Engineer: An arginine stands out on a loop of our target, a DUF3168 domain-containing protein, beside strands mixing greasy and acidic side chains. The binder is a nanobody, and both chains are numbered sequentially.

Target: MLLSEVREYLKTKIECPQWYIGKIDATKEQCIGIYSIRGPRNHIALGGLENTSYSTKAISILVHWGKNANIAEQKAQEVFNVLFGQDAVIGGKRVIDFKMITTEPIGVGTDKNNIYEYVIEVNIIHER

Starting binder: EVQLVESGGGLVQAGGSLRLSCVASGITGPLIFMAWYRQPPGNERDWVATIAILRTDYADSVKGRFTVSRDNAKNTLYLQMNSLEPEDTATYYCWDMKRDIWGQGTLVTVSS

A model of the two together, with the target as the first chain:
């Protein structure tokens, strides 16, 4: 499952002027960034090729959302709510579960431009 | 003008331990998405570890031996390296993934 496929799914649920993969442009007042926490892996590793029907995509979502703390928190909660407990198809694969690692959006203060930021960490368990 | 400066590298015998530090200066806000990479002599830069808000992940070659951690009060990322092997010889770099900024690196040499 690609981060770009996750982005396209979220775009169907969430109004956001700008989406990023792997970093953000912090000069935007409102954007959402999607990050993989896993580094590059060698796909040729033996023993990891057992017959399983499911895979896990581990992501972090950065909600970078303006200079009003309440509006930013509400936006972060909106993003959380389109994942937690929801059914989805992402990249043509059925999502079995959104396992929320953060049980709520985590406020991380403001950046150098005084933009409020929240983080959501989730494992997407999906069909192979 | 965020800068990342790694330290704590040096020469160590196989089986030994080192703790690397990466100090961030000129930042506003916490370190939230950070990684360690390493470049063995004559090779490409390889992923070592990533730390997010509530979780970490490691390359298989270091899992169980290395631990990444963060102290946001000091704007510092750490890599605790135990049971070092000659194959761990490399220049180690920290990466602020959110800001896309790399440190200059610190050399670790593991002798047999």

Analyst: That is the target's Arg38. All structures and binding effects here are predicted from modelled interfaces, not measured. Each design is compared with the template, the best binder so far.

Engineer: Up, down or flat: predicted binding with valine in place of Leu54, in CDR2?

Analyst: Flat. Valine loses touch with the target's Thr102 but keeps Ile101 and the backbone hydrogen bond to Glu121. The template stays.

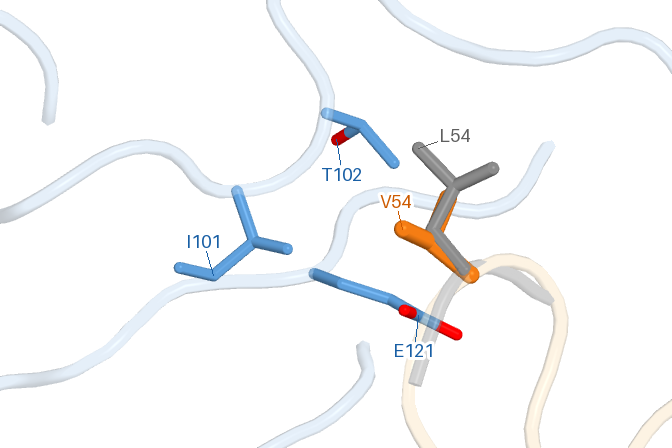
Valine (orange) in place of Leu54 (gray), with the target's Ile101, Thr102 and Glu121 (blue). Each close-up shows one of several predicted models, with close polar atoms joined by dashes; a bond that most other predictions lack is treated as absent in the text.

Engineer: Does arginine in place of nearby Ala52 favor binding or disfavor it?

Analyst: The prediction strongly disfavors it. Alanine only grazes the target. Arginine forms a salt bridge with the target's Glu121, but the binder's Leu54 loses its hold on that residue and Ile101, suggesting crowding.

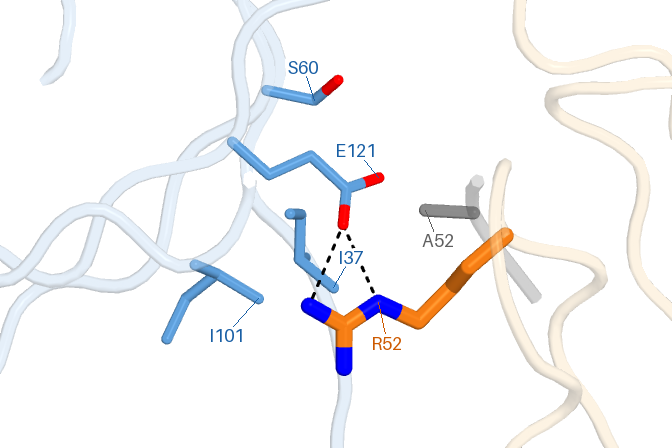
Arginine in place of Ala52, with the target's Ile37, Ser60 and Glu121.

Engineer: Might tryptophan in place of Asp57, also in CDR2, bind more poorly?

Analyst: Yes, much poorer binding is expected. Tryptophan lies along the target's Ile37 to Pro40, but that packing apparently cannot replace aspartate's salt bridges to Arg38 and Arg41.

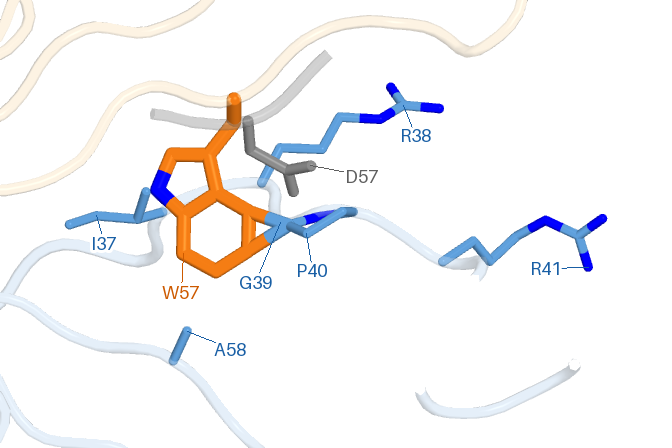
Tryptophan in place of Asp57, with the target's Ile37 through Arg41.

Engineer: What would you expect from tyrosine in place of Leu54?

Analyst: Expect roughly unchanged binding. The ring keeps leucine's contacts and also reaches the target's Ile106. This position seems tolerant of size, so leucine stays.

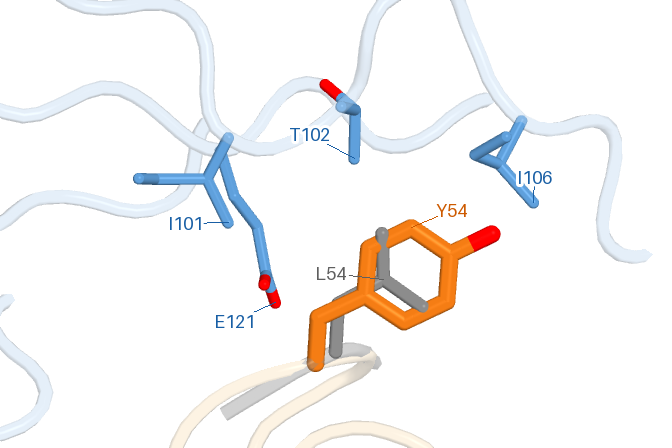
Tyrosine in place of Leu54, with the target's Ile101, Thr102 and Ile106.

Engineer: What happens with arginine in place of Phe33, in CDR1, and phenylalanine in place of Leu54?

Analyst: Predicted binding gets much weaker, and no reliable pose emerges. Phe33 sits against the target's Tyr35, Ser60 and Val119, an uncharged patch that may resent arginine, though neither substitution is isolated.

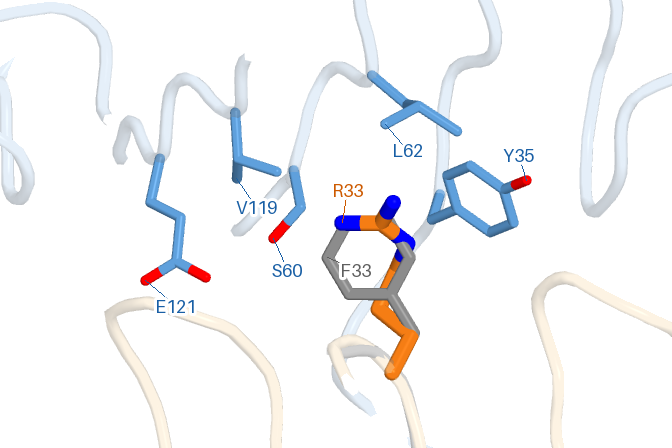
Arginine in place of Phe33, laid onto the earlier pose, with the target's Tyr35, Ser60 and Val119.

Engineer: With proline in place of Phe33 and leucine in place of Ala52, is binding tightened or loosened?

Analyst: Greatly loosened, by the look of the prediction, again without a trustworthy pose. Proline could distort the backbone and leucine could crowd its neighbors, but both are guesses.

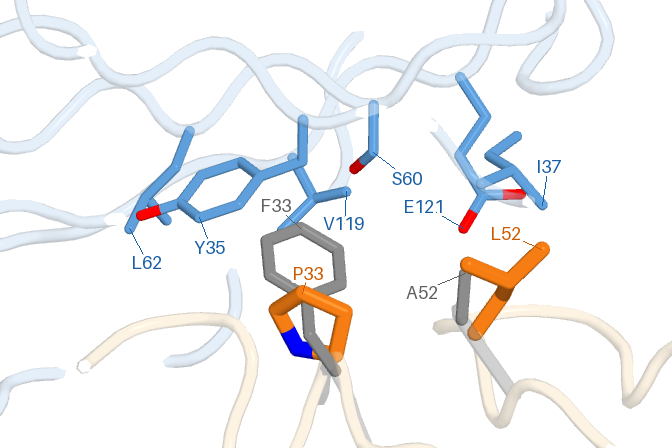
Proline in place of Phe33 and leucine in place of Ala52, with the target's Tyr35, Ile37 and Ser60.

Engineer: Up, down or flat with serine in place of Asp100, in CDR3?

Analyst: Flat, as predicted. The salt bridge to the target's Lys23 disappears and serine hardly reaches it, so that pairing seems to contribute little. The template is unchanged.

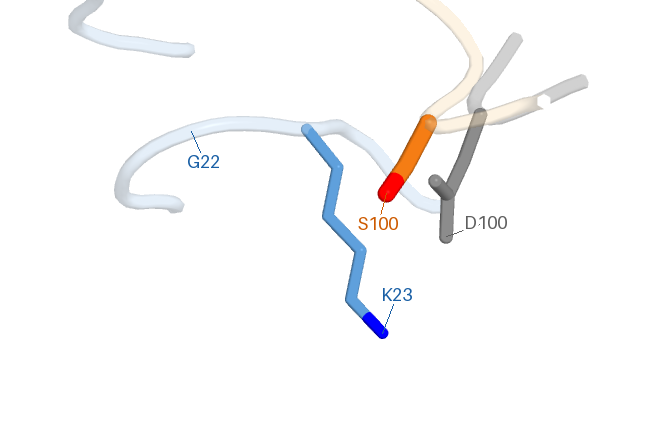
Serine in place of Asp100, with the target's Gly22 and Lys23.

Engineer: Do arginine in place of Pro30, in CDR1, and tyrosine in place of Arg55, in CDR2, favor binding?

Analyst: They are predicted to favor it, and become part of the template. Arginine, like proline, rests on the target's Val108. Tyrosine gives up hydrogen bonds to the target's Ile59, Val122 and Asn123, keeps Ile37 and Ile101, and adds packing on Arg38 and a backbone bond to Glu121. Neither substitution can take sole credit.

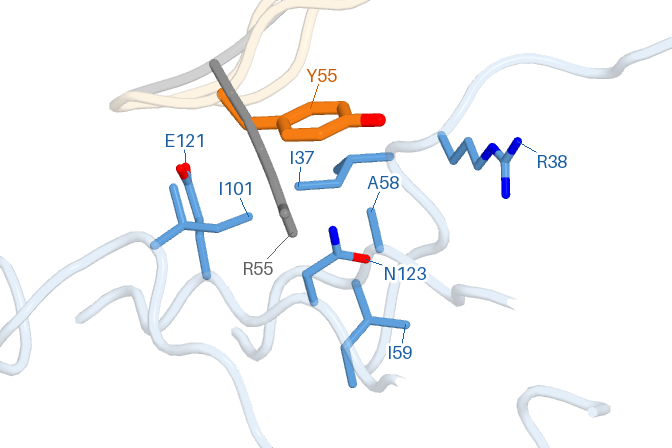
Tyrosine in place of Arg55, with the target's Ile37, Arg38, Ile101 and Glu121.

Engineer: Might glutamine in place of Asp57 bind more poorly?

Analyst: Yes, far poorer binding is expected. In this template aspartate pairs with the target's Arg41 and hydrogen-bonds to Gly39's backbone. Neutral glutamine does neither, merely leaning on Arg38.

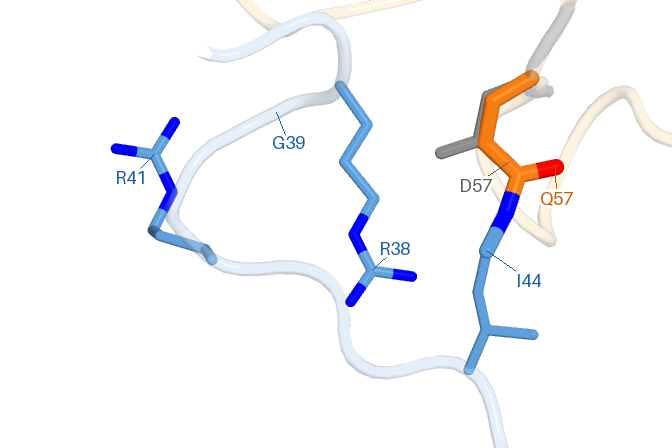
Glutamine in place of Asp57, with the target's Arg38, Gly39 and Arg41.

Engineer: What would you expect from phenylalanine in place of neighboring Tyr58?

Analyst: Expect about the same binding. Either ring only brushes the target's Arg41, so the hydroxyl seems dispensable. Tyrosine stays.

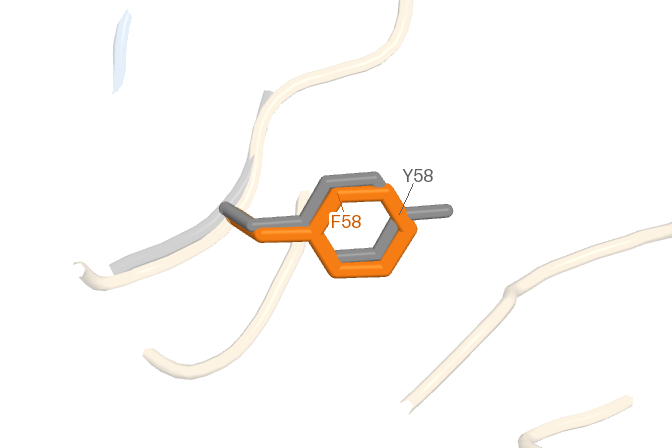
Phenylalanine in place of Tyr58, with no target residue close enough to draw.

Engineer: What happens with alanine in place of Asp57?

Analyst: Predicted binding gets weaker. Both polar links vanish, and the binder's framework Trp47 slips off the target's Pro40 and Arg41. The loss is milder than with glutamine, perhaps because alanine is easier to accommodate.

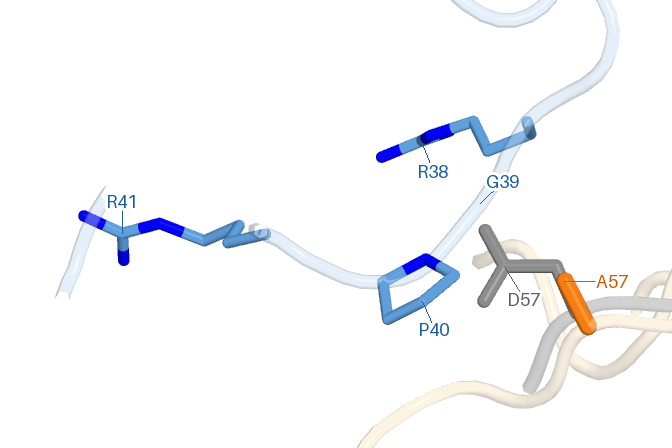
Alanine in place of Asp57, with the target's Arg38, Gly39 and Arg41.

Engineer: With isoleucine in place of Phe33, tightened or loosened?

Analyst: Tightened, in the model, making this the template. Isoleucine keeps the target's Tyr35 and Ser60 and trades Leu62 and Val119 for Ile37. Its compact, branched shape may fit these strands better.

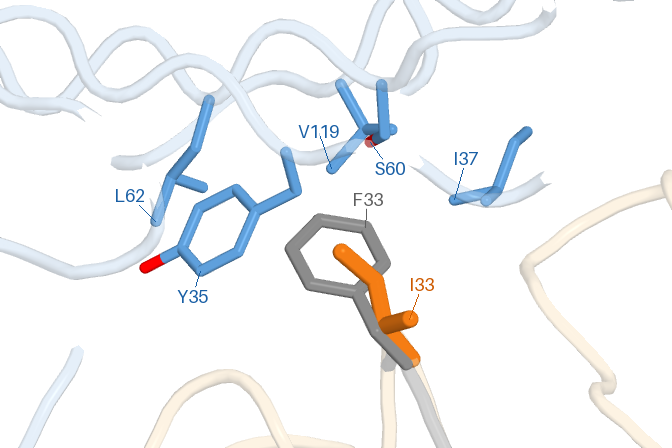
Isoleucine in place of Phe33, with the target's Tyr35, Ile37 and Ser60.

Engineer: Up, down or flat with leucine in place of Arg30 and glutamate in place of Asp57?

Analyst: Predicted sharply down. Leucine still touches the target's Val108. Glutamate keeps the charge yet loses the links to the target's Arg41 and Gly39's backbone. Its extra length is a plausible culprit, though leucine may share the blame.

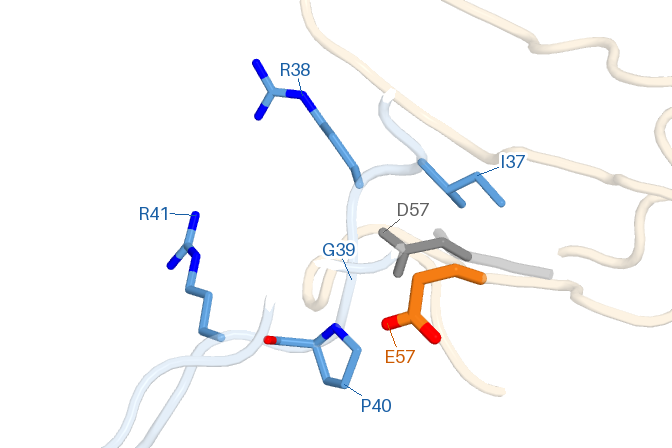
Glutamate in place of Asp57, with the target's Arg38, Gly39 and Arg41.

Engineer: Does phenylalanine in place of Lys98, in CDR3, favor binding or disfavor it?

Analyst: It heavily disfavors predicted binding. The ring keeps the target's Leu62 and adds Tyr35, but forfeits the salt bridge to Glu117, which probably matters more.

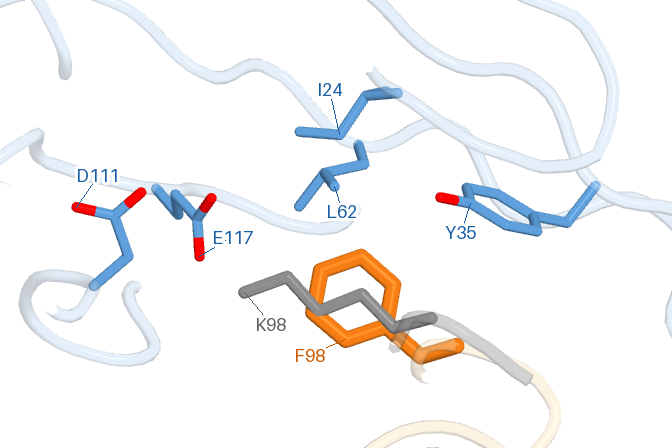
Phenylalanine in place of Lys98, with the target's Tyr35, Leu62 and Glu117.

Engineer: Might leucine in place of Ile33, with arginine in place of Tyr55, bind more poorly?

Analyst: Yes, much poorer binding is expected. Leucine retains only the target's Tyr35. Arginine recovers its earlier hydrogen bonds and pairs with the target's Glu121, while the binder's Trp47 loses Pro40 and Arg41. Extra polar links evidently guarantee nothing, and the two substitutions cannot be separated.

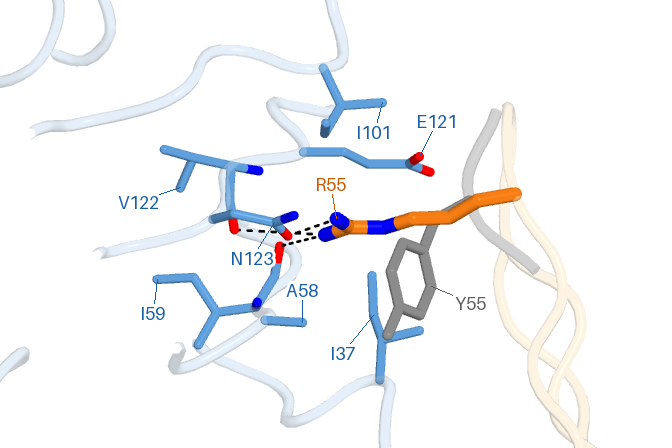
Arginine in place of Tyr55, with the target's Ile59, Glu121, Val122 and Asn123.

Engineer: What would you expect from lysine in place of Tyr55?

Analyst: Expect stronger binding, probably; this becomes the template. Lysine lets go of the target's Arg38 and Ala58 but keeps Ile37, Ile101 and the backbone bond to Glu121. The binder's Thr50 regains a hydrogen bond to Ile37's backbone, and framework Asp46 meets the target's Asn42. The gain may come from these neighbors settling, although Ile33 loses some packing.

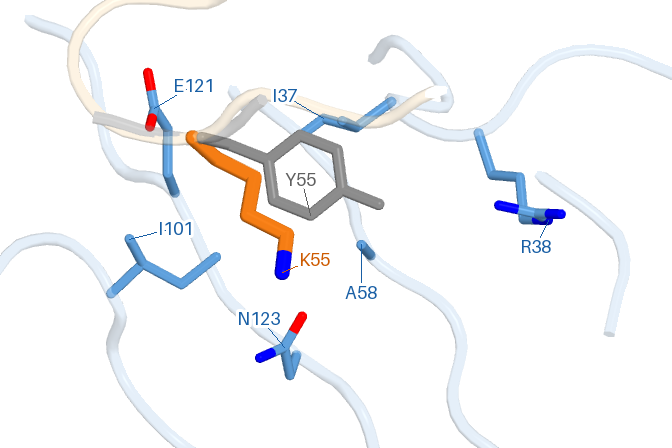
Lysine in place of Tyr55, with the target's Ile37, Ile101 and Glu121.

Engineer: What happens with serine in place of Thr50, in CDR2, and tryptophan in place of Asp57?

Analyst: Predicted binding gets far weaker. Serine preserves threonine's contacts with the target's Ile37. Tryptophan abandons aspartate's salt bridge, now with Arg38, and settles on Ile37 and Ile101, while the binder's Lys55 loses Ile37. Given its earlier result alone, tryptophan is the likelier cause.

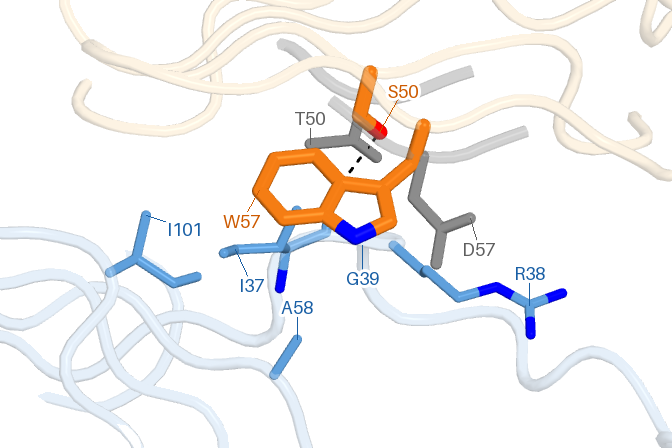
Tryptophan in place of Asp57 and serine in place of Thr50, with the target's Ile37, Arg38 and Ile101.

Engineer: Which design comes out best overall?

Analyst: The one carrying Arg30, Ile33 and Lys55, predicted to bind far better than the start.

Final binder: EVQLVESGGGLVQAGGSLRLSCVASGITGRLIIMAWYRQPPGNERDWVATIAILKTDYADSVKGRFTVSRDNAKNTLYLQMNSLEPEDTATYYCWDMKRDIWGQGTLVTVSS

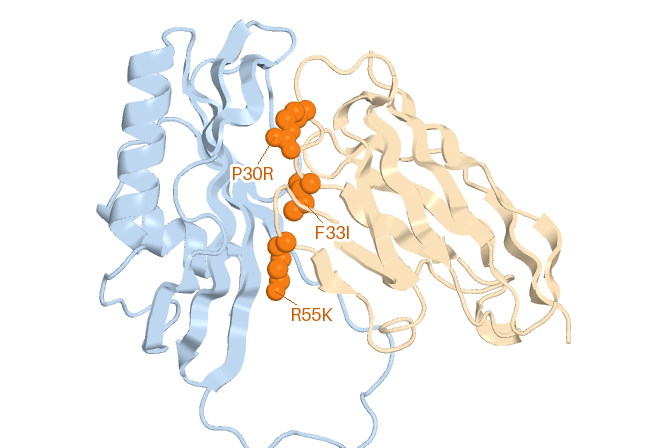
The final complex, target pale blue and binder pale orange, with side chains that differ from the start as orange spheres.

Engineer: So what does this target want?

Analyst: The predictions favor a short acid, the binder's Asp57, facing the target's arginine loop, with Trp47 packed alongside, and a positive charge, Lys98, facing the target's Glu117. They favor isoleucine at binder position 33 against the target's Tyr35, and lysine at 55 lying along its Ile37 and Ile101. The binder's backbone at 53 to 55 holds the target's Glu121, while positions 54, 58 and 100 tolerate the substitutions tried. They disfavor bulk at 52, where alanine is best kept, and trading either key salt bridge for aromatic packing.